Engineer: The target is the putative Se/S carrier protein-like domain-containing protein from Bacillota.
Target sequence: MELYIITFKHGSYAVAAYNKLQGYGVRNIRASQTPFSIKGECDMCIKAYGQDTLDIVLDECKGRYPVSNVYQEVNENSRTYYRLLS
Starting binder sequence, the first template: NNEEEAKQRRLEALLRELNRFLEIAGSMSEAELEREKEELKRKFPPEFDRIADNFFRFLIDKKRAQ

Predicted complex (target, then binder):
């Protein structure tokens, strides 16, 4: 199952979006501190597990919670890095 | 493990507290917001301090822009 990181124009949008999605009962999301390796991003992000969950998160955020970027977490052997998707 | 799940539960609890302030910050003074921030930080692990600091700064910036 793919792991996506959704970052926001401000960490406060991540807070608001996360709580709204949790209130709707959206599963397979986590709030997280943004990984340090993603430079230039705010301090909070949403982790979405799976493409279907990512689509739900982005649909809720469109026009409501300004998203900055979407990354995919990639694990290769003992390395973790983040691939910019949009 | 239980420690990682406990940390996740604490983060989620913090975010619920922060979300509450989105609705009421407009009726609070900056001094009240600063006190609430410090009280909140005492309830939660120090690794979350930056999250609280940035969130309350956002609230204050919004108030000043109105």
């Amino acid at each position: 199952m793919e792991l996506y990181i959704i970052t926001f124009k401000h960490g406060s949008y991540a807070v608001a979006a996360y709580n709204k999605l949790q209130g709707y009962g959206v599963r397979n999301i986590r709030a997280s501190q943004t990984p340090f390796s993603i430079k230039g991003e705010c301090d909070m992000c949403i982790k979405a597990y799976g493409q279907d969950t990512l689509d739900i998160v982005l649909d809720e955020c469109k026009g409501r919670y300004p998203v900055s970027n979407v990354y995919q977490e990639v694990n290769e052997n003992s390395r973790t890095y983040y691939r910019l998707l949009s | 493990n239980n420690e990682e799940e406990a940390k996740q539960r604490r983060l989620e609890a913090l975010l619920r507290e922060l979300n509450r302030f989105l609705e009421i910050a407009g009726s609070m003074s900056e001094a009240e917001l600063e006190r609430e921030k410090e009280e909140l930080k005492r309830k939660f692990p120090p690794e979350f301090d930056r999250i609280a600091d940035n969130f309350f700064r956002f609230l204050i910036d919004k108030k000043r822009a109105q």
Every structure and every effect on binding discussed here is computed, not measured: the calls rest on how a structure prediction model scores the interface. The first mutation is F55S, in the binder's helix 3. What does it do?

Analyst: F55S is predicted to be neutral, so the template stays as it is. In the template, the binder's F55 lies against the target's S12 and V15. Serine is much smaller and only just reaches either one. Elsewhere, the binder's F48 picks up a contact with the target's Q33. That gain may offset the loss, but the contacts don't settle the question.

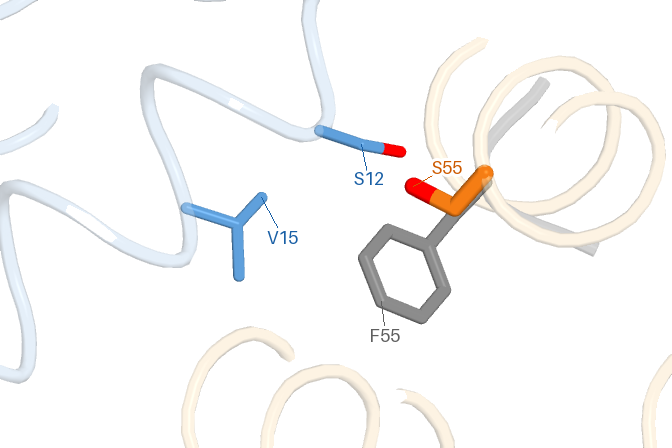
Close-up of F55S, with the old side chain in gray, the new one in orange and the target's S12 and V15 in blue. In every panel, a dashed line is a polar contact in that particular model; some don't hold up in repeat predictions, and the text doesn't count them.

Engineer: The next mutant carries two mutations in helix 3, F48N and R50E. How does the pair fare?

Analyst: It is much less likely to bind, by the model, and the template is unchanged. Before the change, the binder's F48 grazes the target's Q33, while R50 lightly touches the target's F36 and D43. The model doesn't settle on a reliable pose for the mutant, so its new contacts can't be read. One plausible factor is charge, since R50E puts a negative side chain near the negative D43. F48N also removes an aromatic ring, and this mutant can't separate the two effects.

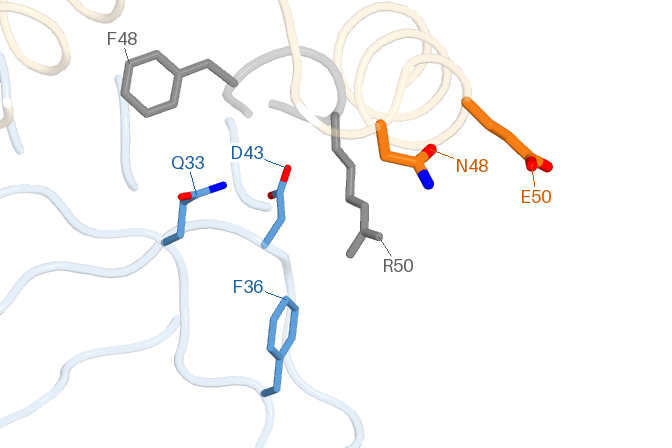
Close-up of F48N and R50E, laid onto the earlier design's pose, with the target's Q33, F36 and D43.

Engineer: Now helix 1, with E12R and N19S together. What is the call?

Analyst: The pair is predicted to be deleterious, and the template stands. The binder's E12 hydrogen-bonds to the target's Y18 and lies against it, while the binder's N19 sits against the target's own N19. Again the mutant has no pose firm enough to show what replaces those contacts. E12R swaps a negative side chain for a positive one in the neighborhood of the target's positive R30, which may be unfavorable. How much N19S adds is unknown.

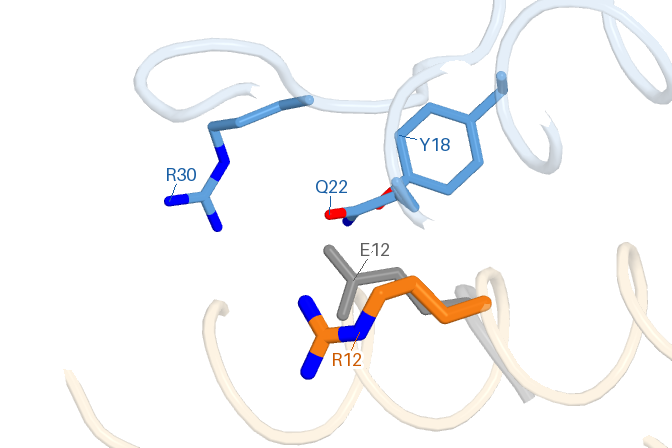
Close-up of E12R, with the target's Y18, Q22 and R30.

Engineer: What about Q8M in helix 1 combined with F58Y in helix 3?

Analyst: This mutant is predicted to be strongly damaging, so neither mutation is kept. In the template, the binder's Q8 rests on the target's R30, and its side chain hydrogen-bonds to the backbone of the target's A31. The binder's F58 covers the target's H10, S12 and Y13. The mutant's pose is too uncertain to compare directly. Methionine can't replace glutamine's hydrogen bond to A31, which may be part of the problem, but F58Y changes at the same time and the blame can't be divided.

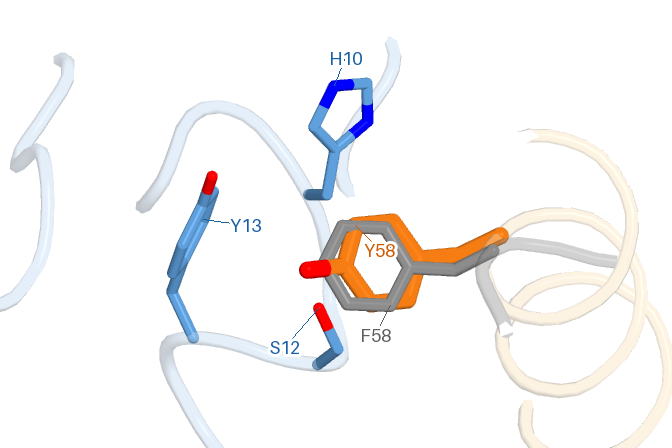
Close-up of F58Y, with the target's H10, S12 and Y13.

Engineer: Take F48V by itself, in helix 3. Does the interface notice?

Analyst: Yes: the mutation is predicted to diminish binding, and the template keeps its phenylalanine. The binder's F48 makes only a slight contact with the target's Q33, and the model gives no dependable pose with valine there. Valine is smaller and has no aromatic ring, so it may fill the space less well. Still, so light a contact doesn't fully explain the drop.

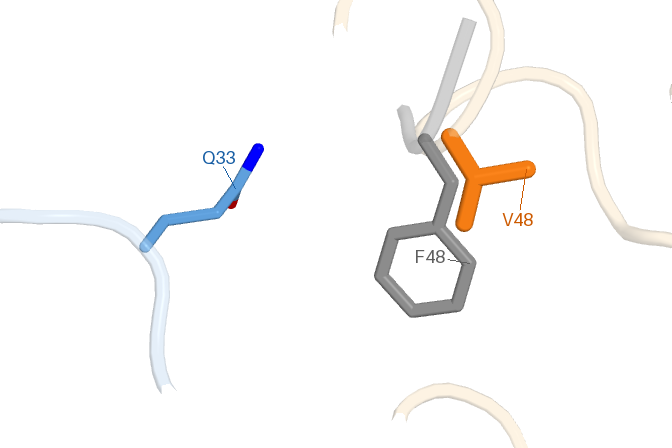
Close-up of F48V, with the target's Q33.

Engineer: Next is L15A, in the middle of helix 1. What happens?

Analyst: L15A is predicted to be beneficial, and the mutant becomes the new template. The binder's L15 lies against the target's V15, Y18 and M44, and its backbone hydrogen-bonds to the target's N19. Alanine gives up the side-chain packing but keeps the backbone bond. Nearby, the binder's E12 gains contacts with the target's R30 and A31, including a hydrogen bond to the backbone of A31. The binder's N54 loses its hydrogen bond to the target's D43. The smaller side chain may leave E12 more room to engage the target.

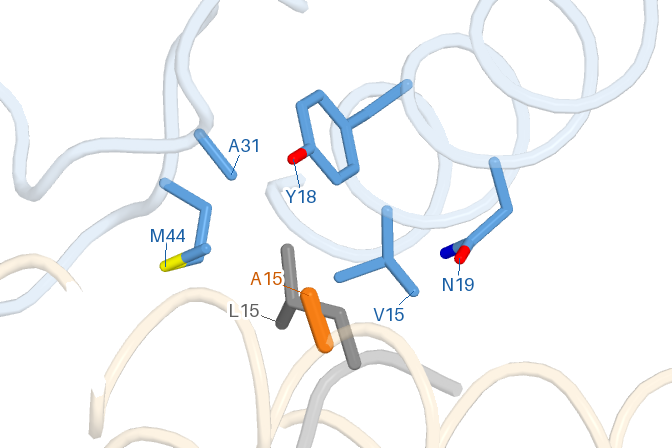
Close-up of L15A, with the target's V15, Y18, N19, A31 and M44.

Engineer: With A15 in place, what does L18R do in helix 1?

Analyst: It is predicted to be strongly deleterious, so the L15A template carries on unchanged. The binder's L18 packs against the target's V15, one nonpolar side chain on another. The mutant has no trustworthy pose, so where the arginine goes is unclear. A charged side chain is a poor partner for valine, which probably contributes.

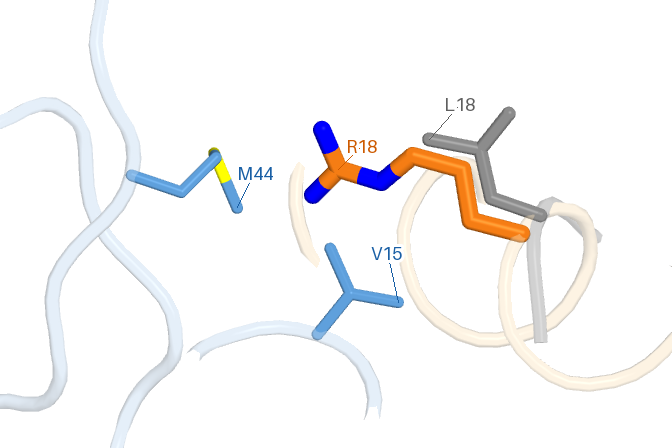
Close-up of L18R, laid onto the earlier design's pose, with the target's V15 and M44.

Engineer: And N1S, in the loop at the very start of the binder?

Analyst: The model calls this one neutral, and the template is kept. Neither the binder's N1 nor the serine that replaces it has a lasting contact with the target. A swap between two small polar residues away from the interface would be expected to matter little.

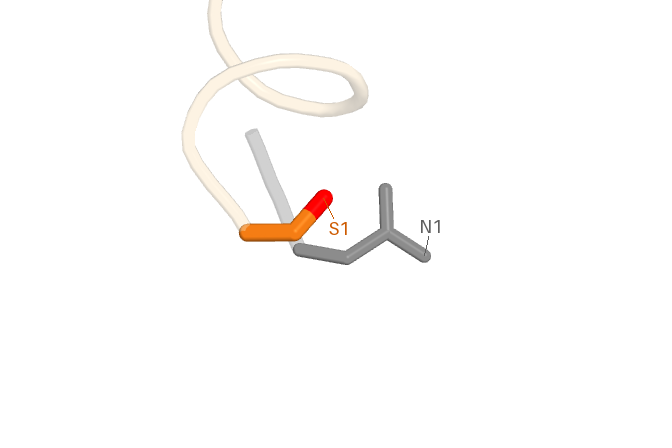
Close-up of N1S, where no target residue is close enough to be drawn.

Engineer: F44Y changes the loop just before helix 3. What is its effect?

Analyst: It is predicted to boost binding by a large margin, and the mutant is the new template, now carrying L15A and F44Y. Neither F44 nor Y44 has a steady contact with the target, so the gain can't be read from that residue itself. The differences appear further along the binder: the backbone of E47 hydrogen-bonds to the target's Q33, F48 packs on Q33, and I51 reaches the target's D43. The binder's R50 loses its contact with the target's C42. Tyrosine adds a hydroxyl to the ring, and its influence may be indirect, through how helix 3 sits, but the contacts don't prove that.

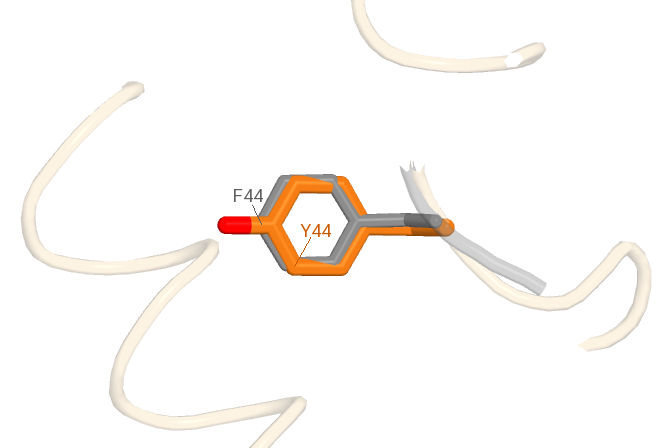
Close-up of F44Y, where no target residue is close enough to be drawn.

Engineer: Now E38Q in helix 2 and F55H in helix 3, as a pair?

Analyst: This mutant is more likely to bind, by the model, and both mutations go into the template. The binder's position 38 has no steady contact with the target before or after. At position 55, histidine still packs on the target's S12 and V15, and it adds a hydrogen bond to S12. Histidine is aromatic and polar, so it can suit a patch that offers both a serine and a valine. That makes F55H a plausible contributor, but the pair doesn't isolate it from E38Q.

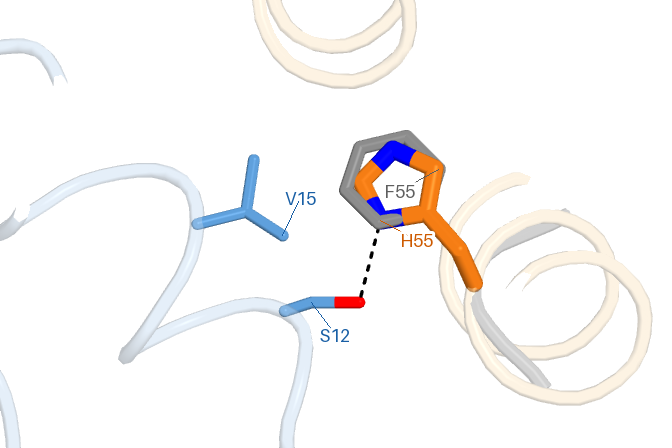
Close-up of F55H, with the target's S12 and V15.

Engineer: Position 58 in helix 3 comes up again, this time alone, as F58N. Is it accepted?

Analyst: It is predicted to be tolerated, with no real change either way, so the template keeps F58. The phenylalanine packs on the target's H10, S12 and Y13. Asparagine stays against H10 and hydrogen-bonds to S12, but loses the contact with Y13. The new polar contact may make up for the lost packing.

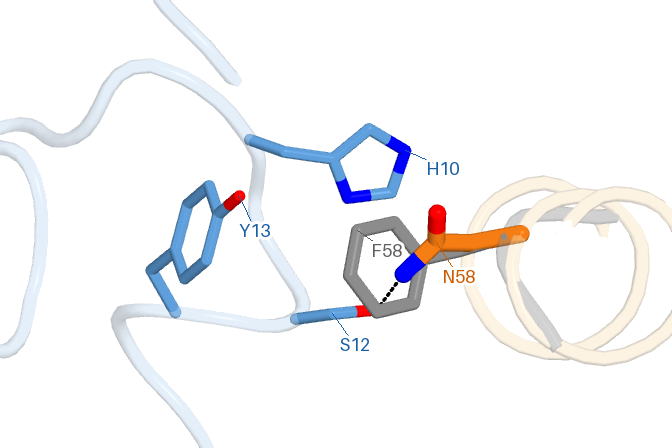
Close-up of F58N, with the target's H10, S12 and Y13.

Engineer: What about E12I in helix 1 with E47G at the start of helix 3?

Analyst: The pair is predicted to be highly damaging, and the template does not change. The binder's E12 is now a busy residue: it hydrogen-bonds to the target's Y18 and to the backbone of A31, and forms a salt bridge with R30. Isoleucine only grazes Y18. At position 47, the backbone hydrogen bond to the target's Q33 disappears, leaving glycine in faint contact with Q33 and C42. Isoleucine's side chain can form neither a salt bridge nor a hydrogen bond, a likely cost, though E47G may add its own.

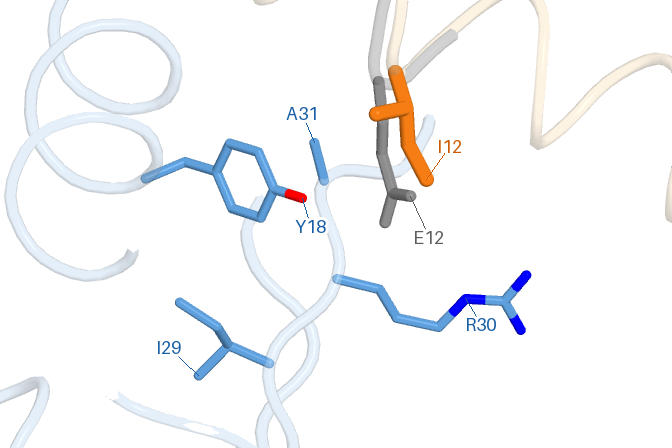
Close-up of E12I, with the target's Y18, I29, R30 and A31.

Engineer: And F48V together with F58M, both in helix 3?

Analyst: This mutant is less likely to bind, by the model, so both phenylalanines remain. The binder's F48 packs on the target's Q33, and V48 has no steady contact at all. M58 holds on to the target's H10 and S12 but lets go of Y13. Elsewhere, the backbone of the binder's N54 gains a hydrogen bond to H10, while L11 loses the target's M44. The loss of the ring at 48 may matter, in line with F48V alone on the earlier template, but the share due to F58M is unknown.

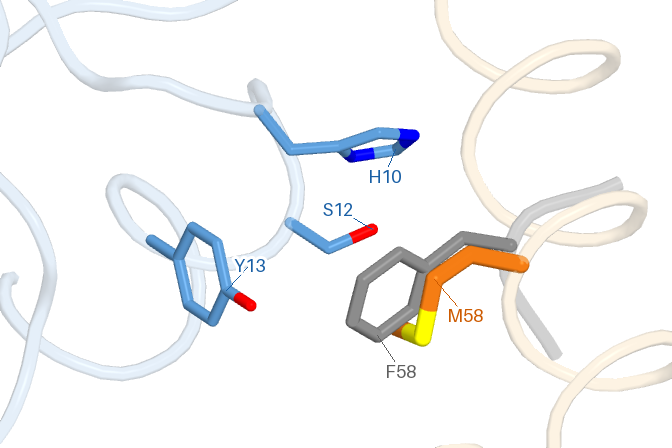
Close-up of F58M, with the target's H10, S12 and Y13.

Engineer: How does A13E, in helix 1, come out?

Analyst: A13E is predicted to be neutral, and the template is retained. Neither alanine nor glutamate at this binder position keeps a contact with the target. That is probably why even an added negative charge makes little difference here.

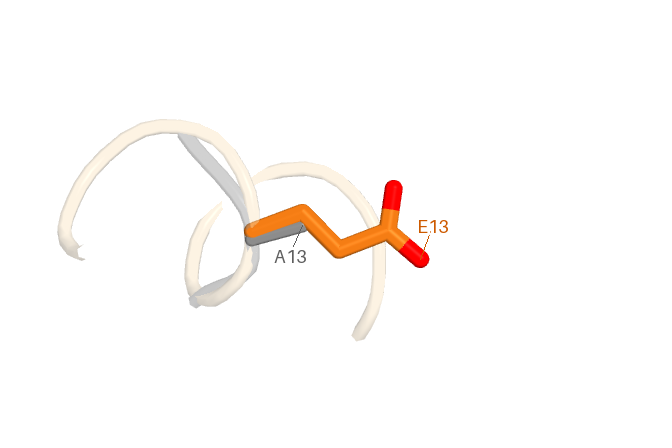
Close-up of A13E, where no target residue is close enough to be drawn.

Engineer: L11F, also in helix 1, puts in a larger side chain. What is the prediction?

Analyst: The model sees no meaningful change, so L11 stays in the template. The binder's leucine packs on the target's S32, Q33 and M44. Phenylalanine covers all three and adds A31. The binder's A15 also gains a contact with M44, while I51 loses one with Q33. Both side chains are nonpolar, and the gains and losses may roughly cancel.

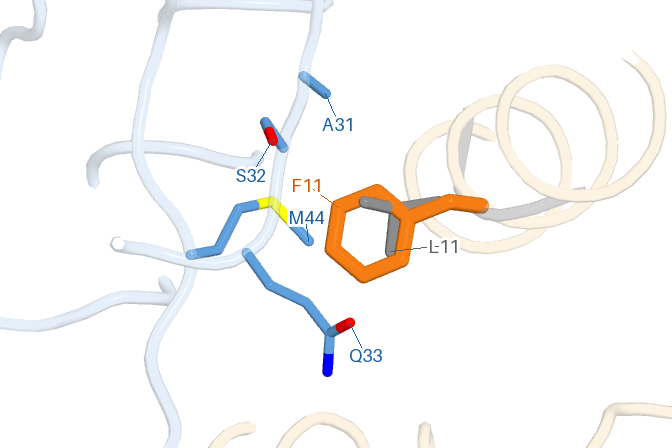
Close-up of L11F, with the target's A31, S32, Q33 and M44.

Engineer: What about L18I in helix 1 with F58Y in helix 3?

Analyst: The mutant is predicted to be strongly deleterious, and neither mutation is adopted. At the mutated positions the contacts look the same: I18 still packs on the target's V15, and Y58 still covers H10, S12 and Y13. The losses are elsewhere. The binder's E12 no longer hydrogen-bonds to the target's Y18 or to the backbone of A31, and the backbone bond from E47 to Q33 is gone. Those lost polar contacts may account for the drop, but which mutation disturbs them is unclear.

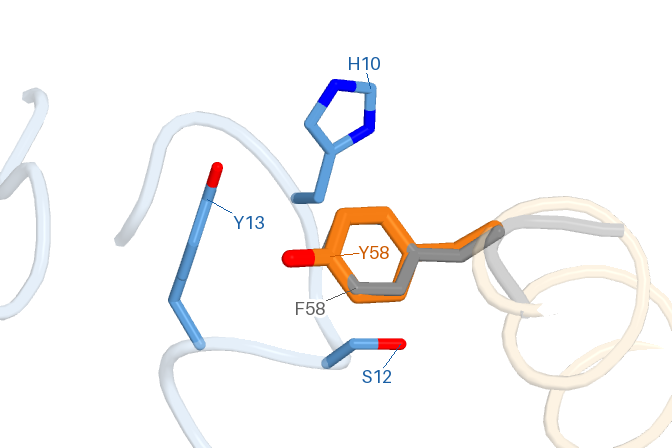
Close-up of F58Y, with the target's H10, S12 and Y13.

Engineer: Which design is the overall best, then?

Analyst: It is the template carrying L15A, F44Y, E38Q and F55H, predicted to bind far better than the starting design.
Best design sequence: NNEEEAKQRRLEALARELNRFLEIAGSMSEAELEREKQELKRKYPPEFDRIADNHFRFLIDKKRAQ

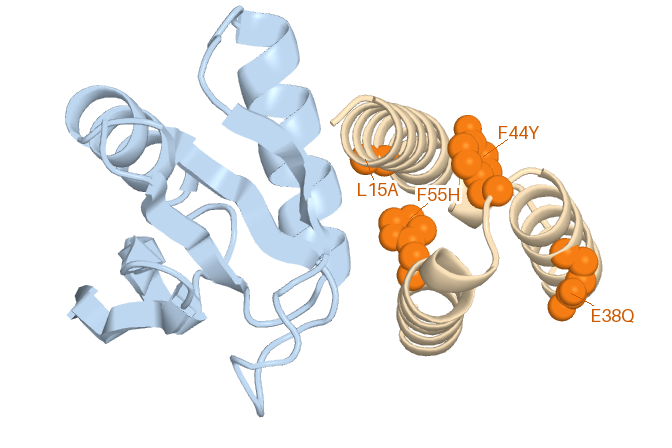
The whole final complex, with the target in pale blue, the binder in pale orange and the side chains that differ from the start as orange spheres.

Engineer: What does this target want from a binder?

Analyst: The predictions favor two helices that each mix polar and nonpolar contacts. On helix 1, position 12 suits a negative side chain that can meet the target's R30, Y18 and the backbone of A31. Both replacements there, arginine and isoleucine, fare badly, though each comes with a second mutation. Glutamine at 8 also serves R30 and A31, but its only test is in a pair. Position 11 wants a nonpolar side chain, and leucine and phenylalanine do equally well. Position 15 favors small alanine over leucine. At 18, leucine suits the target's V15. Arginine alone is strongly disfavored, and isoleucine is unresolved because it is tried only with F58Y.

On helix 3, position 48 favors phenylalanine near the target's Q33, since valine alone is worse. Position 55 accepts serine, and histidine appears in a better design, with E38Q alongside. Position 58 tolerates asparagine as well as phenylalanine. Tyrosine there appears only in two poor pairs, so it is a risk rather than a proven fault. A negative side chain at 50, near the target's D43, is also suspect, but it is tried only with F48N.

Tyrosine at 44 is a reminder that a residue without direct contact can still matter a great deal in the predictions. Positions 1 and 13, also out of contact, tolerate the changes tried. The main things to avoid are charge placed against V15, loss of the acidic side chain facing R30, and loss of the aromatic ring at 48.